The target is an RNA-binding protein from Bacteroidota, possibly a single domain of it.

Target sequence: MDNRGNNQTTLKEALKAMLEHYKLKGKLNQSRIRHQWEEMMGPSIANYTRDIKLYQGKLFIIIDSAPLRQELSYGKEKIKRLLNEQLGEEAIQEVIIR

Starting nanobody, numbered sequentially along the chain: QVQLQESGGGSVQAGGSLRLSCVASGSTSSILIMDWYRQAPGKQRELVAGIAGDTNIKYGDFVKGRFTISRDNAKNTVYLQMDSLKPEDTAVYYCAASRFDPESGAQIYWGHGTQVTVSS

Co-folded model of the target and the binder:
């Protein structure tokens, strides 16, 4: 019997599965944030939101309007708090308005 | 504390034109976005056109160059020029104005709506 091969293969398979789960969770959280954004901000602000990306705890919100970017930037901490509450976890560490 | 008054709706034949106006009054100094939305019976409200600040304009996909939004900030007024109207454009058209406050969040104000009817 060869326990070394099984143990190494099982550890590599477990790490791969964990990485795939983490990747899928990130995509799910990004999708939930996109949906919640319109409910939170209303349809008009959502229409000026070109894209929302979540990457390594950073939430990038791409805004088509300079005056809107400026106003939203003042509210970054509130945006972070409300979205993390809706997710039920601290998935967002920093909000970046571009 | 923002009041919106639409005008310019009515009935036209297909291919015709209408110009809608919306005047904002009250606490207007921090309005960032003014929009036109429409709602036909049995349908969800949809964006027709919006303008943020002076220059950032969005149109709904169905507009396809037929409508033009413009804004006169001195008069707190937004306009929608609607050309090449189709029966599918029949709806109540609503003016909306939006602001964002970092502490209280997004605020949106709606007008009463104006009916646009396009006959074939």
């Amino acid at each position: 019997m060869d326990n070394r091969g099984n143990n190494q293969t099982t550890l590599k398979e477990a790490l791969k599965a964990m990485l795939e789960h983490y990747k899928l969770k990130g995509k799910l959280n990004q999708s939930r944030i996109r949906h919640q954004w319109e409910e939170m901000m209303g349809p008009s602000i959502a229409n000026y939101t070109r894209d929302i990306k979540l990457y390594q705890g950073k939430l990038f919100i791409i805004i088509d309007s300079a005056p809107l970017r400026q106003e939203l930037s003042y509210g970054k901490e509130k945006i972070k708090r409300l979205l993390n509450e809706q997710l039920g976890e601290e998935a967002i560490q920093e909000v970046i308005i571009r | 504390q923002v009041q919106l008054q639409e005008s310019g709706g009515g009935s036209v034949q297909a291919g015709g034109s209408l110009r809608l106006s919306c005047v904002a009054s009250g606490s207007t100094s921090s309005i960032l976005i003014m929009d036109w939305y429409r709602q036909a019976p049995g349908k969800q409200r949809e964006l027709v056109a919006g303008i943020a600040g002076d220059t950032n304009i969005k149109y709904g996909d169905f507009v396809k160059g037929r409508f033009t939004i413009s804004r006169d900030n001195a008069k707190n007024t937004v306009y929608l020029q609607m050309d090449s109207l189709k029966p599918e454009d029949t709806a109540v058209y609503y003016c909306a104005a939006s602001r964002f406050d970092p502490e209280s969040g997004a605020q949106i104000y709606w007008g009463h709506g104006t009916q646009v009817t396009v006959s074939s």

All structures and effects described here are predicted, and none rests on a binding measurement.

## Candidate 1: position 98

With S98->F in the binder's CDR3, predicted affinity falls sharply. The serine hydrogen-bonds to target S44, whereas the variant has no reliable placement on the target. A large ring may be hard to accommodate so close to the target helix, and the starting sequence remains the working design.

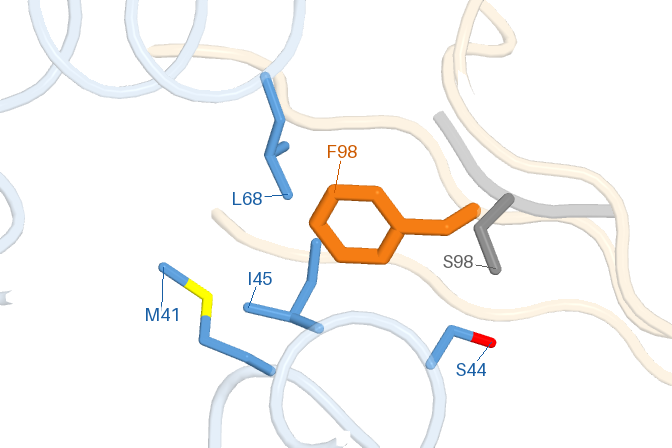
S98->F near target M41, S44 and I45, with the old side chain gray, the new one orange and target residues blue. Here and below, any dashes link polar atoms that lie close in one sampled model; only those that persist from model to model count as bonds in the text.

## Candidate 2: position 106

The CDR3 edit A106->P leaves predicted affinity essentially unchanged. Alanine rests against target M41, and proline reaches M40 as well. Small gains and losses elsewhere, including the loss of binder Y37's bond to the target S44 side chain, may cancel out. The edit is not retained.

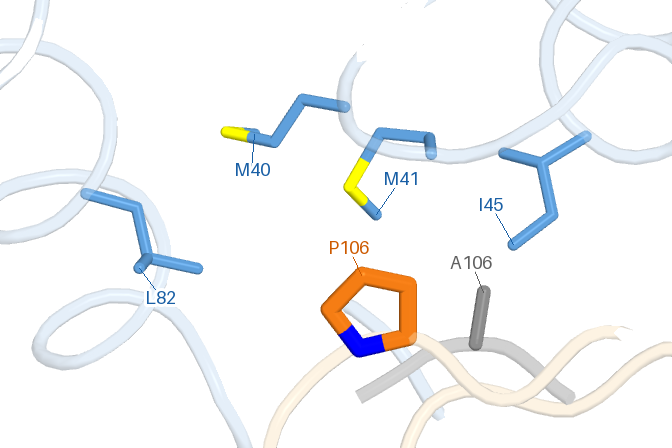
A106->P beside target M40 and M41.

## Candidate 3: position 100

F100->L, also in CDR3, is predicted to be very harmful. The phenylalanine lies against target M41, E71, L72 and G75, and with leucine the complex cannot be modelled confidently. Since both residues are hydrophobic, the site probably needs the breadth of a flat ring, which can lie close over a helix where glycine leaves room.

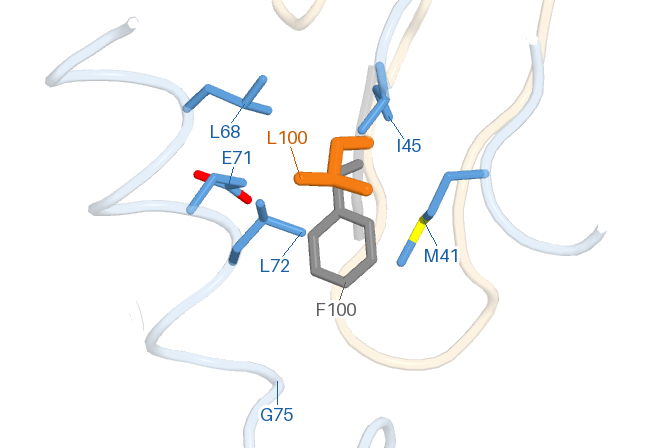
F100->L among target M41, E71, L72 and G75.

## Candidate 4: positions 35, 98 and 103

Predicted affinity is lower when D35->T in CDR1 joins S98->N and E103->D in CDR3. Binder D35 and S98 both hydrogen-bond to target S44, while the backbone of binder E103 bonds to target K78. The replacements remain polar, yet no dependable pose emerges. Altered reach around S44 is a plausible cause, though the edits cannot be separated.

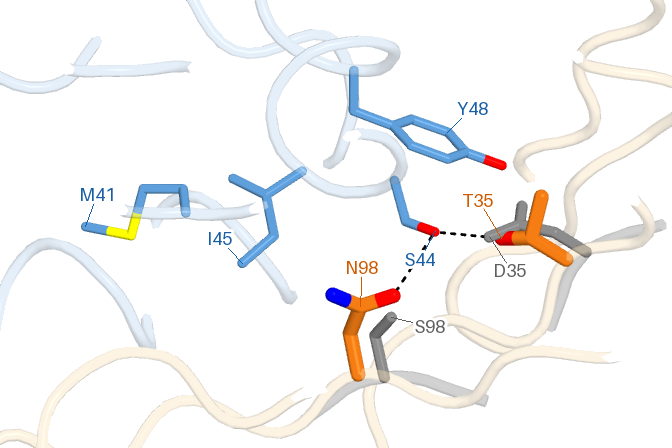
S98->N and D35->T around target S44, I45 and Y48.

## Candidate 5: position 100

With F100->Y, predicted affinity rises. Tyrosine covers target M41, E71, L72 and G75 just as phenylalanine does, preserving the aromatic fit. No hydrogen bond appears for the added hydroxyl, so the contacts do not explain the gain. This candidate becomes the working design.

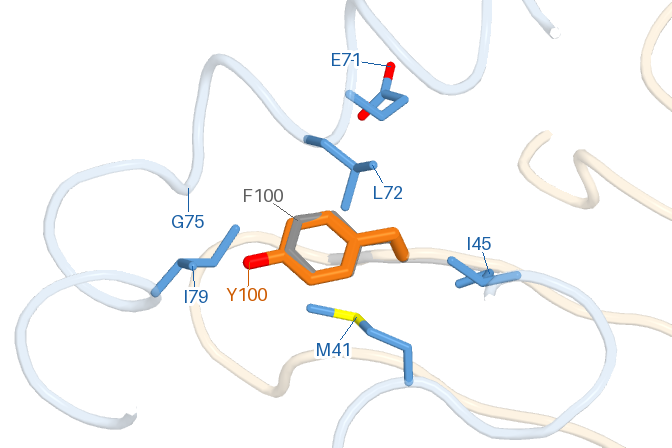
F100->Y against target M41, E71, L72 and G75.

## Candidate 6: positions 32, 35 and 100

Combining L32->I and D35->L in CDR1 with Y100->H makes predicted affinity much lower. In the working design, binder L32 touches target L68 and E71, D35 bonds to target S44, and Y100 spans the neighbouring hydrophobic patch. The variant finds no convincing binding position. Leucine cannot replace the aspartate's hydrogen bond and histidine offers a smaller, more polar ring, so several losses may add up.

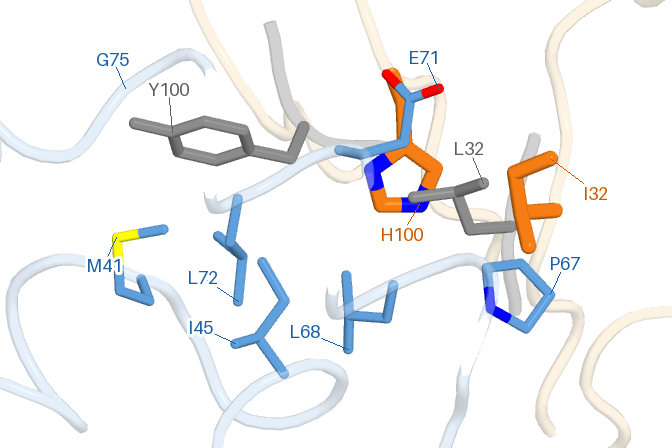
Y100->H and L32->I near target M41, L68, E71 and L72.

## Candidate 7: positions 50 and 100

G50->L in CDR2, together with Y100->L, is predicted to be strongly harmful. Binder G50 bonds through its backbone to target Y48, and Y100 covers the patch around target L72; the variant's placement is uncertain. Removing the ring could suffice, as in candidate 3, which leaves the effect of leucine at 50 unresolved.

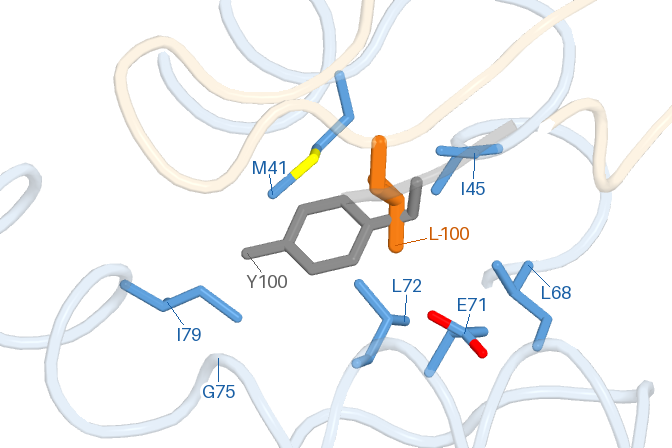
Y100->L facing target M41, E71, L72 and G75.

## Candidate 8: positions 51, 100 and 108

Predicted affinity falls with I51->L in CDR2 plus Y100->F and I108->L in CDR3. Binder L51 keeps the backbone bond to target Y48, L108 still meets target P43, and F100 retains the tyrosine's partners while adding target I79. These contacts give no reason for the decline, although it agrees with the earlier preference for tyrosine.

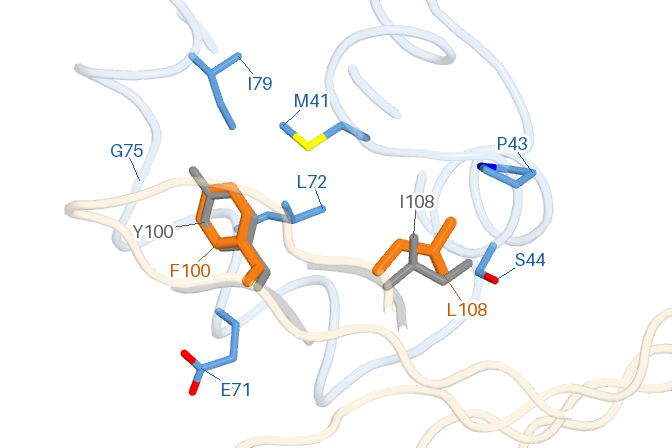
Y100->F and I108->L with target M41, P43, L72 and I79.

## Candidate 9: positions 33, 35 and 51

For I33->L and D35->T in CDR1 with I51->P, predicted affinity is far lower. Binder I33 normally nestles against target S44, I45 and Y48, with D35 bonding to S44 and the I51 backbone to Y48. No trustworthy complex results. Proline lacks an amide hydrogen and could distort the strand facing Y48, but either CDR1 edit may also contribute.

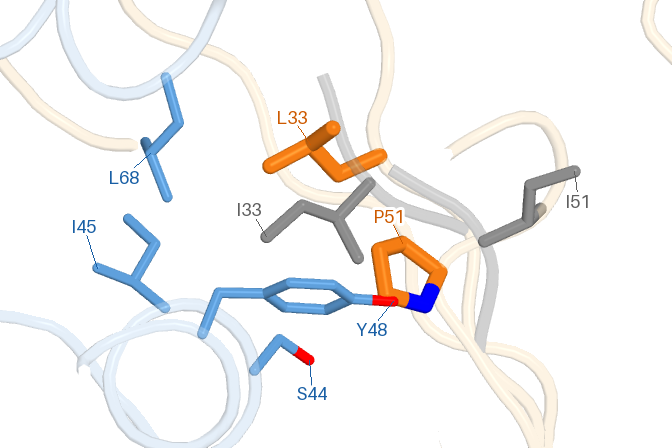
I33->L and I51->P near target S44, I45 and Y48, with the variant superimposed on the earlier design's pose.

## Candidate 10: position 50

On its own, G50->E causes predicted affinity to fall steeply. Glycine lets the binder backbone approach target Y48 and bond to it, while the glutamate variant has no well-defined pose. There is probably little room here for a side chain, particularly a long, charged one.

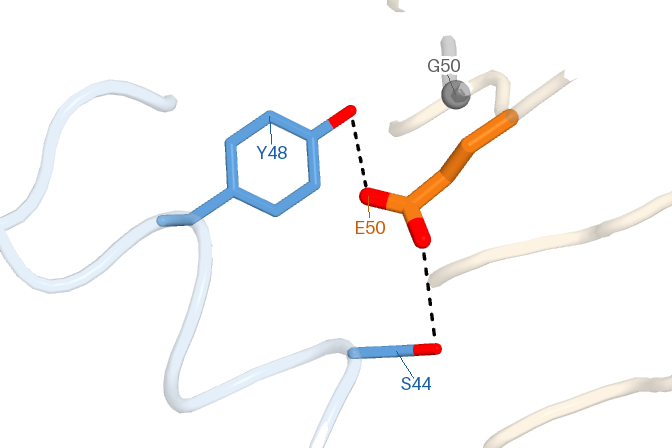
G50->E beside target S44 and Y48.

## Candidate 11: positions 101 and 108

The CDR3 pair D101->T and I108->Q is predicted to be helpful. Neither residue at 101 makes lasting contact with the target. Glutamine at 108 preserves the isoleucine's packing on target P43 and adds a hydrogen bond to target S44. Binder Y37 gains a bond to the S44 backbone, while binder S98 loses its bond to that residue.

The glutamine seems well suited to a spot where a nonpolar proline adjoins a polar serine, although an indirect effect of T101 on the loop cannot be excluded. Both edits enter the working design.

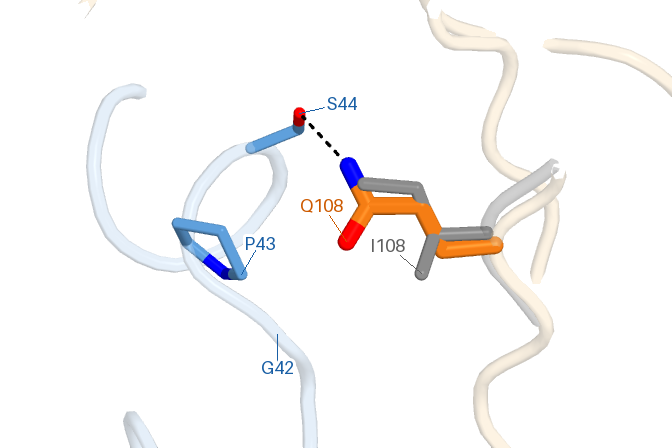
I108->Q next to target P43 and S44.

## Candidate 12: position 56

After N56->V in CDR2, predicted affinity is much lower. The asparagine contacts target Y48 and S65, bonding to Y48 through its own backbone and also to the backbone of target D64. Valine holds none of these contacts. The disturbance spreads, as binder I33 leaves target S44 and I45 and binder Y37 leaves target P43. A polar side chain at this target loop therefore appears to help position the whole binder.

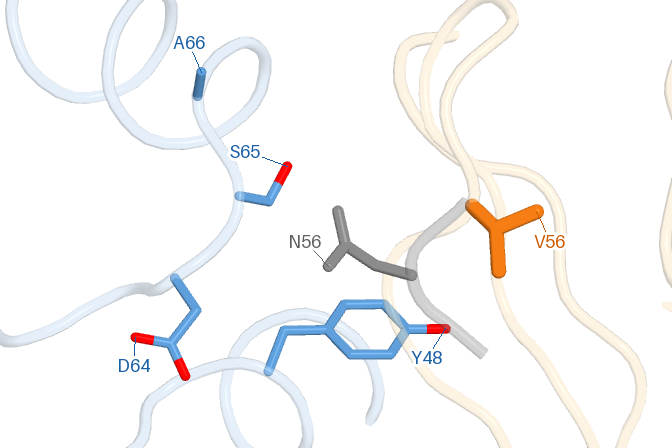
N56->V near target Y48, D64 and S65.

## Candidate 13: positions 57, 98 and 106

Together, I57->L in CDR2, S98->F and A106->P are predicted to be harmful. Binder residue 57 only grazes target Y48 in either form. F98 now packs against target M41 and I45, and P106 again reaches target M40. However, binder Y37 loses a bond to target S44, and binder N56 loses its packing on Y48 and its bond to the target D64 backbone. Given candidates 1 and 2, the phenylalanine is the likelier cause, perhaps displacing polar contacts as it makes hydrophobic ones.

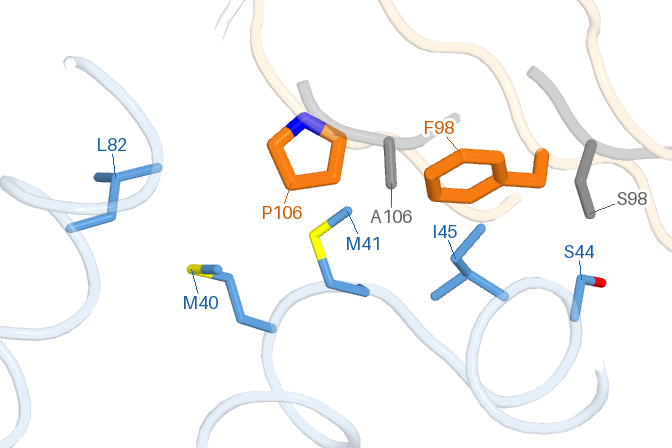
A106->P and S98->F against target M40, M41, S44 and I45.

## Candidate 14: positions 57, 103 and 106

Predicted affinity falls markedly with I57->V, E103->Q and A106->I. Beforehand, binder I57 is marginal to the interface, the E103 backbone bonds to target K78, and A106 rests on target M41. Afterwards, the binder cannot be placed with confidence. Branched isoleucine might crowd M41, or glutamine might forfeit a charge attraction to K78, but neither effect is isolated.

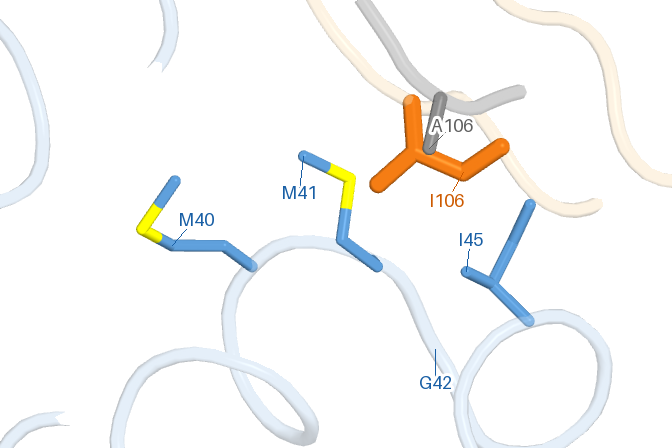
A106->I beside target M40, M41 and G42.

## Candidate 15: positions 50, 98 and 100

The combination of G50->S, S98->L and Y100->H gives a lower predicted affinity. Binder S50 packs against target Y48 and bonds to it, and L98 meets target S44 and I45. H100 gains a bond to target E71 but gives up the tyrosine's contacts with M41 and G75. Binder Y37 also loses its bonds to target S44, and binder I51 its bond to Y48. The new interactions apparently fail to compensate for those they displace.

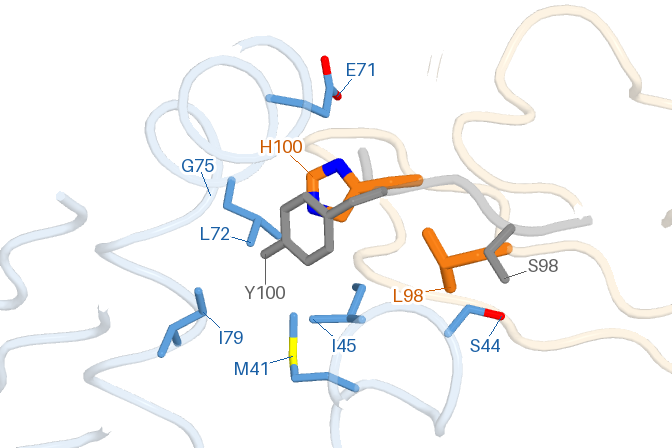
Y100->H and S98->L among target S44, I45, E71 and L72.

## Candidate 16: positions 33, 57 and 104

I33->V and I57->E, with S104->W in CDR3, are predicted to be severely harmful. The shorter valine keeps target Y48 but no longer reaches S44 or I45. Binder E57 and W104 lose the faint contacts their predecessors make with target Y48 and K78, respectively. Binder Y37 also loses its hold on target P43, N47 and the S44 backbone. Poorer filling at 33 may loosen the centre of the interface, though the other edits could share responsibility.

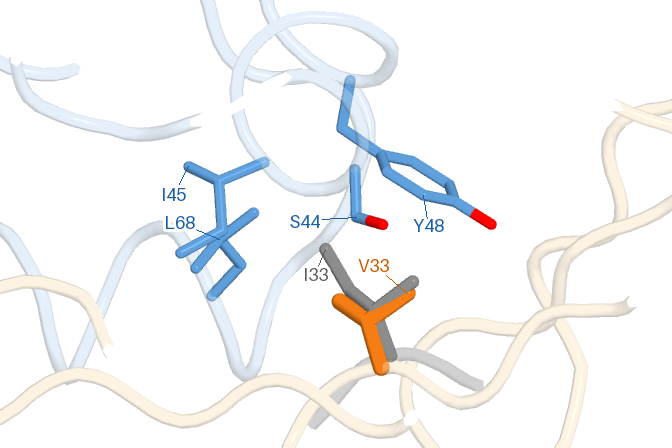
I33->V facing target S44, I45 and Y48.

## Candidate 17: positions 53, 57 and 102

With G53->S and I57->L in CDR2 and P102->A in CDR3, predicted affinity rises substantially. Binder S53 brushes target P67, and L57 remains peripheral. Alanine at 102 keeps the proline's packing on target Y74, loses G75 and gains a backbone bond to target K78. The unedited binder D54 now contacts target S65 and bonds both to it and to the A66 backbone, while binder N56 releases S65 and binder K58 releases target N47.

Serine may settle CDR2 against the target loop, and removing proline may free CDR3 to approach K78. No single edit can be credited, and all are carried forward.

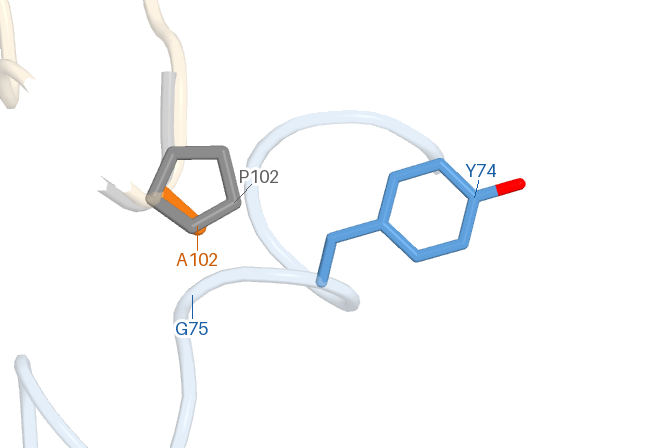
P102->A beside target Y74 and G75.

## The resulting design

Candidate 17 is the best design overall, with a confidently modelled interface and a predicted affinity far higher than at the start. It carries G53->S, I57->L, F100->Y, D101->T, P102->A and I108->Q.

Final sequence: QVQLQESGGGSVQAGGSLRLSCVASGSTSSILIMDWYRQAPGKQRELVAGIASDTNLKYGDFVKGRFTISRDNAKNTVYLQMDSLKPEDTAVYYCAASRYTAESGAQQYWGHGTQVTVSS

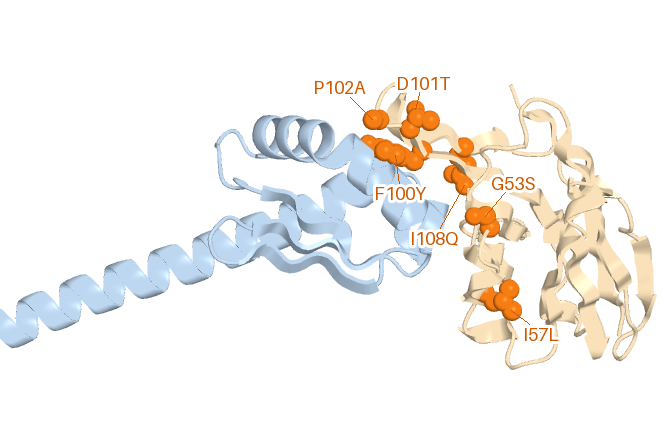
The final complex, with the target pale blue, the binder pale orange and the side chains that differ from the start shown as orange spheres.

## What the target favors

The predictions favor an aromatic ring at binder position 100, preferably tyrosine, over target M41, E71, L72 and G75. Along the target helix from P43 to Y48, they favor isoleucine at binder position 33, with D35, Y37 and Q108 supplying hydrogen bonds to target S44. Glycine at 50 appears to let the CDR2 backbone meet target Y48.

Around target D64 to A66, the preferred partners are polar: binder D54, N56 and K58, the last forming a salt bridge with D64. Alanine suits binder position 102, beside target Y74 and K78, at least in company with S53 and L57.

The predictions disfavor leucine at binder position 100, glutamate at 50, valine at 56 and bulky residues at 98. More generally, they disfavor added packing that comes at the expense of the hydrogen bonds around target S44 and Y48.